# Minibinder mutations against an Actinomycetes RES domain-containing protein

Target (the protein, or possibly one domain of it): MVSWPVPGPDFSPLVEIIEPGTVLFRVHRDRFPDGRRNDGTTPNPGFGRSARFSFFGDPAIPVLYAAQTPEAAVYETILHSQEPGSVVVPVAWRHMVLSAIEVQAPIRTAAFHGAGLRRLGLCARQMTDTPKAAYPYTVQWAEVAWRAGLAGVSYMSRQFNSAKAHCLFGDCLNQASLMPVKHHPEARLFQTEDDAAWLAELARDVRVVLRRPDFSG

Starting binder: MKEKHLVKFDGKWYLYDEENKEKELPKDSEELKRLLEIAKEQNAKVQEIDFEGDGYNSEDDEIIHLKVP

All structures and effects on binding here are computed predictions, not measurements.

1. Y56L changes a binder loop tyrosine that rests against target R29, F32, N44 and F47. For this mutant, predicted affinity stays about level with the starting design, which remains the current lead. The leucine meets target H28, T77 and M96 instead and keeps the backbone hydrogen bond to R29. Its new contacts may offset those of the ring.

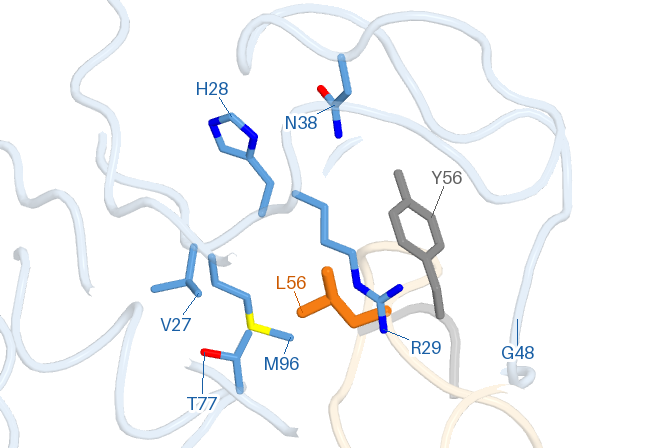
Y56L near target H28, R29, T77 and M96, with the old side chain gray, the new one orange and target residues blue. Here and below, any dashes link polar atoms that lie close in one sampled model; the description keeps to bonds found in a majority of the models.

2. Y56H replaces the same tyrosine, which lies along target R29, F32, N44 and F47, with a smaller ring. The mutant likely ranks alongside the current lead as a binder. Histidine touches only target R29, again keeping the backbone hydrogen bond, so this position may depend more on its main chain than its side chain.

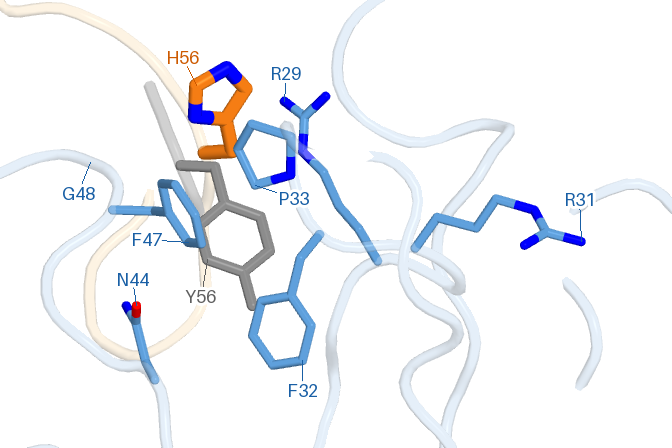
Y56H near target R29, F32, N44 and F47.

3. D10S changes a binder loop aspartate that forms a salt bridge with target R29. Put simply, the mutant is predicted to stick about as tightly as before. Serine finds no lasting partner, suggesting that the charge pair contributes little, as is common when water competes for the charges.

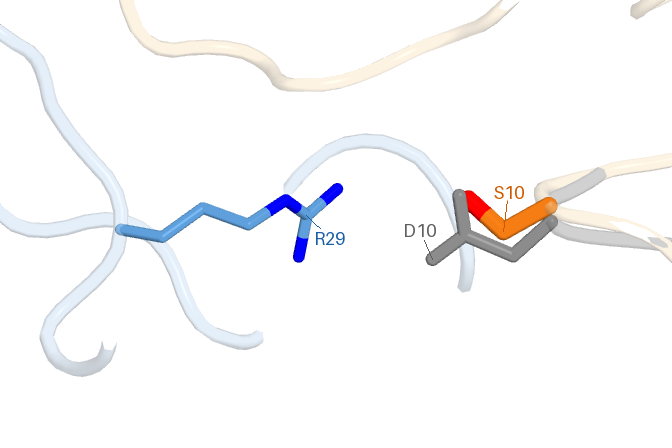
D10S near target R29.

4. N20S alters a residue in the binder's third strand that touches target P90 and R211 and hydrogen bonds to the R212 backbone. Modelled affinity stays roughly where it was. The shorter serine reaches only target R211, so the other contacts appear dispensable.

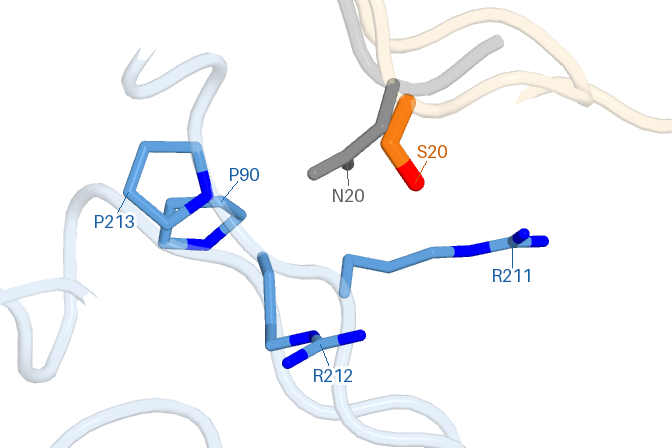
N20S near target P90, R211 and R212.

5. E48P replaces a glutamate in the binder's fourth strand that pairs with target R49 and K132. Following this mutation, the binder is expected to bind about as strongly as before. Proline makes no stable contact, but binder D50 still pairs with the same basic residues and may make the glutamate redundant.

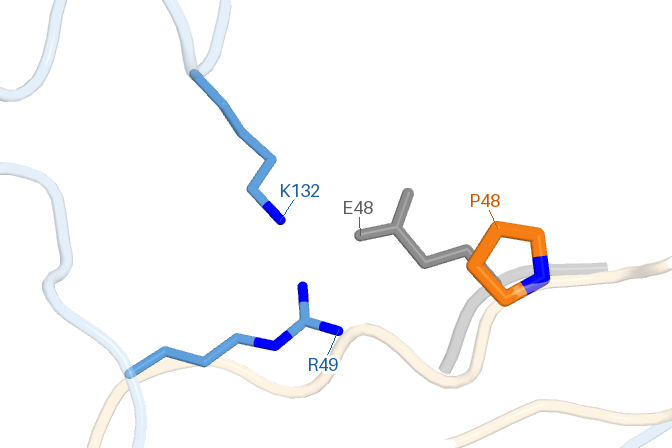
E48P near target R49 and K132.

6. K12V changes a lysine in the binder's second strand that has no lasting contact with the target. Predicted affinity is essentially level with the current lead. Valine also stays clear of the target, which probably explains the tolerance.

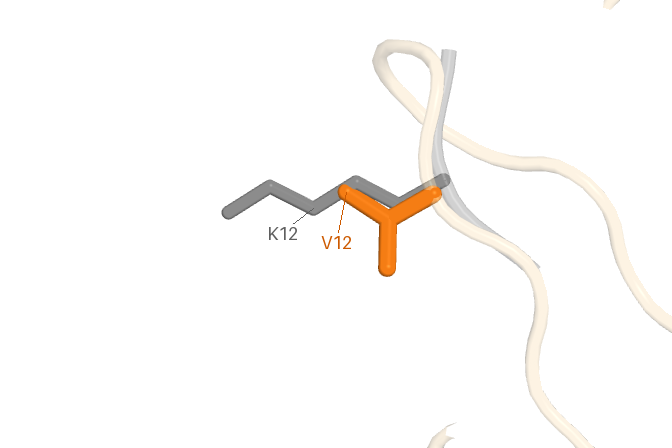
K12V, with no target residue close enough to be drawn.

7. Q47F/F51I/E52T alters the binder's fourth strand and the long loop after it. Q47 hydrogen bonds to target Q82 and the V87 backbone, F51 nestles among target T77, I78, A92 and M96, and E52 hydrogen bonds to target H80 and Y135. The mutant likely ranks below the current lead as a binder. F47 has no steady partner, I51 reaches only target T77 and M96, and T52 merely leans on target H80. Lost hydrogen bonds and poorer filling of a largely nonpolar patch could both contribute, and no single mutation can be blamed.

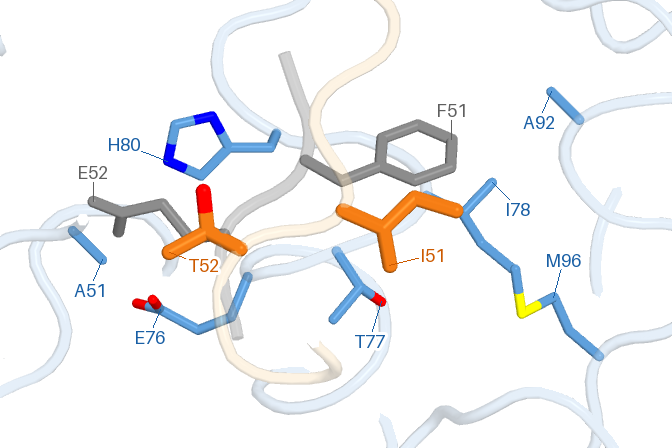
E52T and F51I near target T77, I78, H80, A92 and M96.

8. E59K reverses the charge of a binder loop residue lying against target R49. The mutant is predicted to stick much as before. Lysine keeps that contact and adds a backbone hydrogen bond to the arginine. Neither interaction needs a particular charge, which may be why the reversal is tolerated. The starting design is still the current lead.

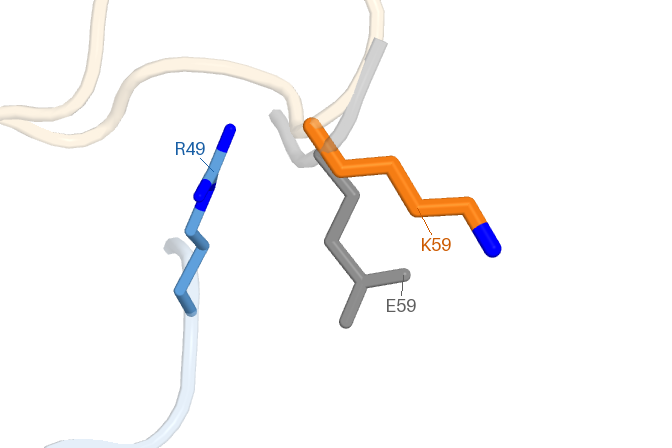
E59K near target R49.

9. E22G removes a side chain in the binder's third strand that forms a salt bridge with target R94. Predicted affinity rises, and this mutant becomes the current lead. Glycine makes no stable contact, but binder F51 now reaches target W93, and binder D50 and S58 add contacts with target R49. Meanwhile, binder N20 releases target R211 and R212. A small shift in the binder's seating may be responsible, although the contacts give no clear explanation.

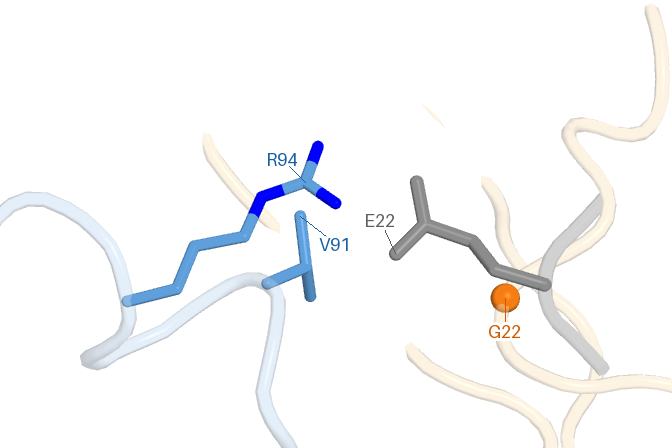
E22G near target V91 and R94.

10. Y16K/D17W/E52L changes the binder's second strand and long loop. Y16 covers target V89, P90 and R211 and hydrogen bonds to the V91 backbone, D17 grazes target R211, and E52 hydrogen bonds to target H80 and Y135. The mutant is expected to bind far more weakly than the current lead. It has no reliably modelled position on the target, so new contacts cannot be assigned. Putting a charge on a nonpolar surface and removing the glutamate's hydrogen bonds are plausible causes, but the mutations cannot be separated.

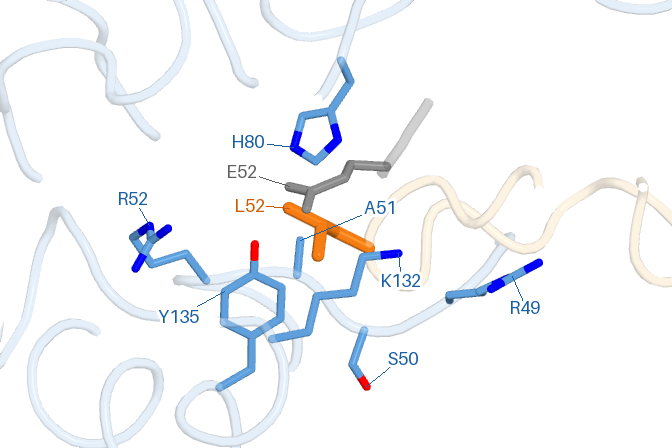
E52L near target H80, K132 and Y135, with the mutant laid onto the earlier design's pose.

11. D50T replaces a binder loop aspartate that forms salt bridges with target R49 and K132. Predicted affinity falls sharply relative to the current lead. Threonine hydrogen bonds to target H80 instead, while binder F51 loses target W93 and binder G55 loses its hydrogen bond to target R29. The aspartate probably both complements this basic patch and positions the loop. E48P gave up the same partners at no apparent cost in the starting design, so position 50 seems the more important site for an acid.

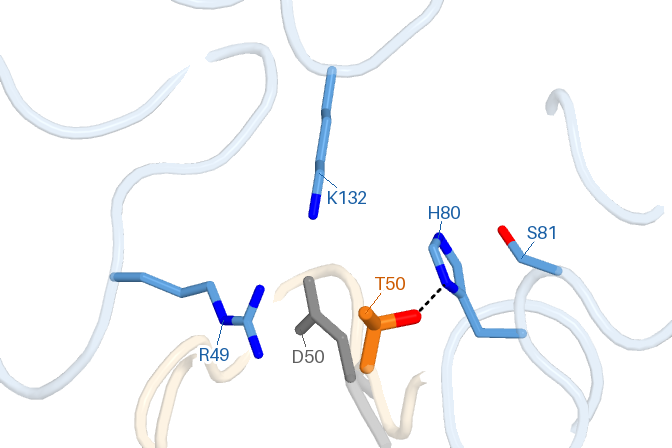
D50T near target R49, H80 and K132.

12. E48P/G55P/N57Y acts on the same stretch of the binder. E48 pairs with target R49 and K132, the G55 backbone hydrogen bonds to target R29, and N57 brushes target R29, G48 and R49. The mutant likely ranks far below the current lead as a binder. P48 has no steady partner, P55 meets target N44, F47 and G48, and Y57 reaches target A92 and M96. Binder D10 loses its salt bridge to target R29, and binder I49 its hydrogen bond to target R49. The loop appears rearranged. Since E48P alone was tolerated in the starting design, the stiff P55 or bulky Y57 is more suspect, though neither is tested alone.

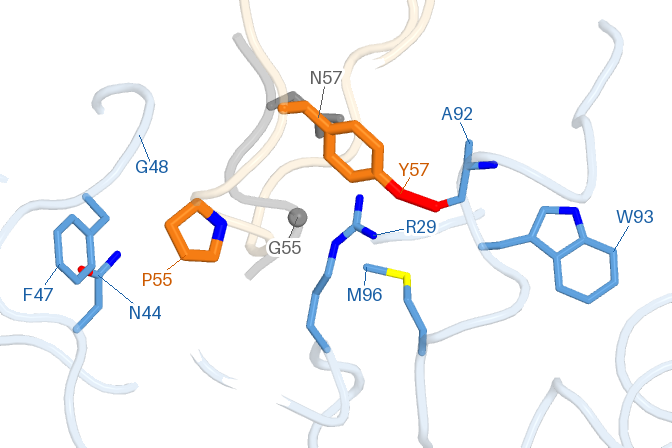
N57Y and G55P near target N44, F47, G48, A92 and M96.

13. H5L/G22E/G53A restores the binder's original E22 and alters its first strand and long loop. H5 touches target V87 and hydrogen bonds to target R211, G22 has no lasting contact, and G53 skims target N44, F47 and A51. The mutant is predicted to stick more tightly and becomes the current lead. L5 lies against target R211, and E22 regains its salt bridge with target R94. A53 touches target Y65 and makes a backbone hydrogen bond to target N44, while binder D17 and N20 also engage target R211. Alanine may steady the loop and leucine may suit the arginine's hydrocarbon stem, but the gain belongs to the combination.

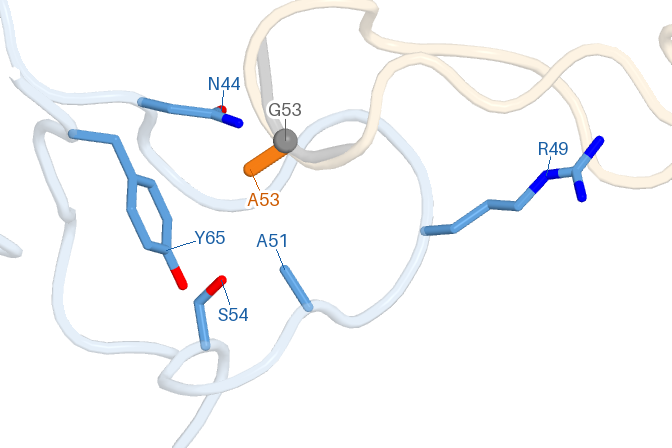
G53A near target N44, A51 and Y65.

14. L5I changes the binder leucine that rests on target R211 to its isomer. Modelled affinity falls relative to the current lead. Isoleucine contacts target V89 instead, and binder E59 loses its backbone hydrogen bond to target R49. Branching closer to the backbone may keep it from reaching the arginine, suggesting that shape matters here beyond hydrophobicity.

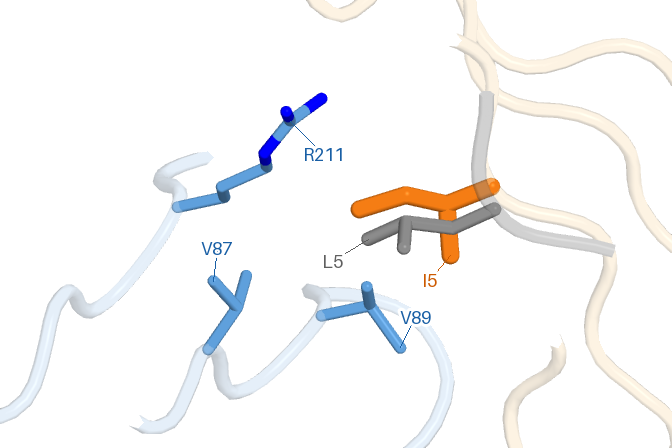
L5I near target V87, V89 and R211.

15. E18K/A53R/I63L changes two binder loops and the fifth strand. E18 has no stable partner, A53 touches target Y65 and hydrogen bonds through its backbone to target N44, and I63 sits on target V89. The mutant is expected to bind more weakly than the current lead. K18 only grazes target R211, and L63 keeps the contact with target V89. R53 gains a salt bridge to target E76 and a hydrogen bond to target Y155, but loses the bond to N44 and approaches the positive target R52. Crowding and repulsion there could outweigh the gains, although the other mutations may contribute.

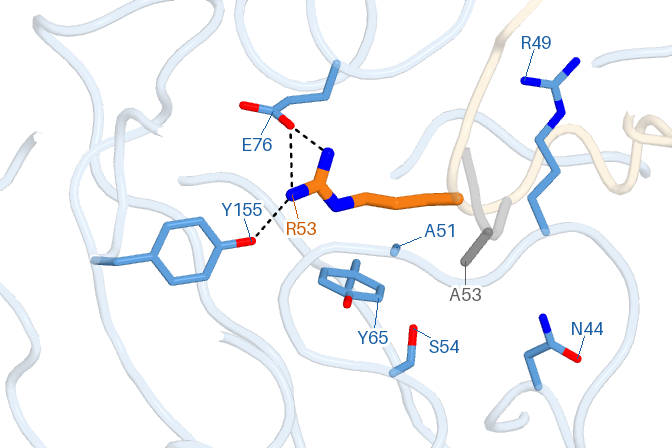
A53R near target N44, Y65, E76 and Y155.

The best design overall is mutant 13, which differs from the start only by H5L/G53A because E22G was reversed. It is predicted to bind far better than the starting design, with a confidently modelled interface.

Final binder: MKEKLLVKFDGKWYLYDEENKEKELPKDSEELKRLLEIAKEQNAKVQEIDFEADGYNSEDDEIIHLKVP

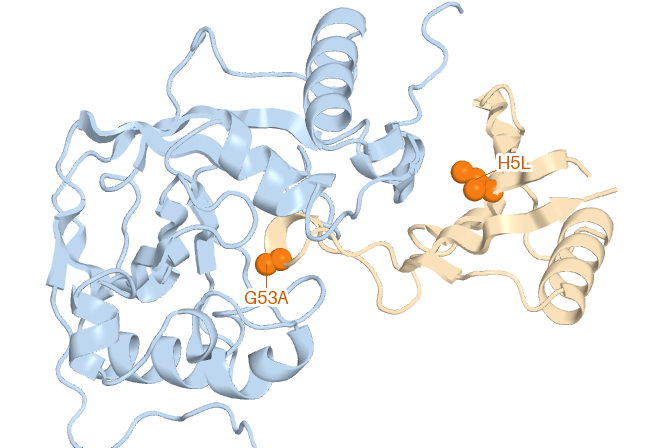
The final complex, with the target pale blue, the binder pale orange and side chains that differ from the start as orange spheres.

Against this target, the predictions favor a binder loop with aspartate at position 50 facing target R49 and K132, the best-supported single requirement. Evidence from combined mutations also favors an aromatic F51 against target T77, I78, A92, W93 and M96, a hydrogen-bonding E52 at target H80 and Y135, and a small A53 beside target Y65. On the binder's strands, leucine is preferred to isoleucine at position 5 near target R211, while V7, F9, Y14, Y16 and I63 cover target V89 to A92 with nonpolar and aromatic side chains. Binder positions 10, 12, 20, 48, 56 and 59 tolerate the single substitutions tried, and the salt bridge at 22 appears optional.

The predictions argue against replacing the acid at 50 and, less certainly, against a charge at 16, proline at 55, or bulky residues at 53 and 57.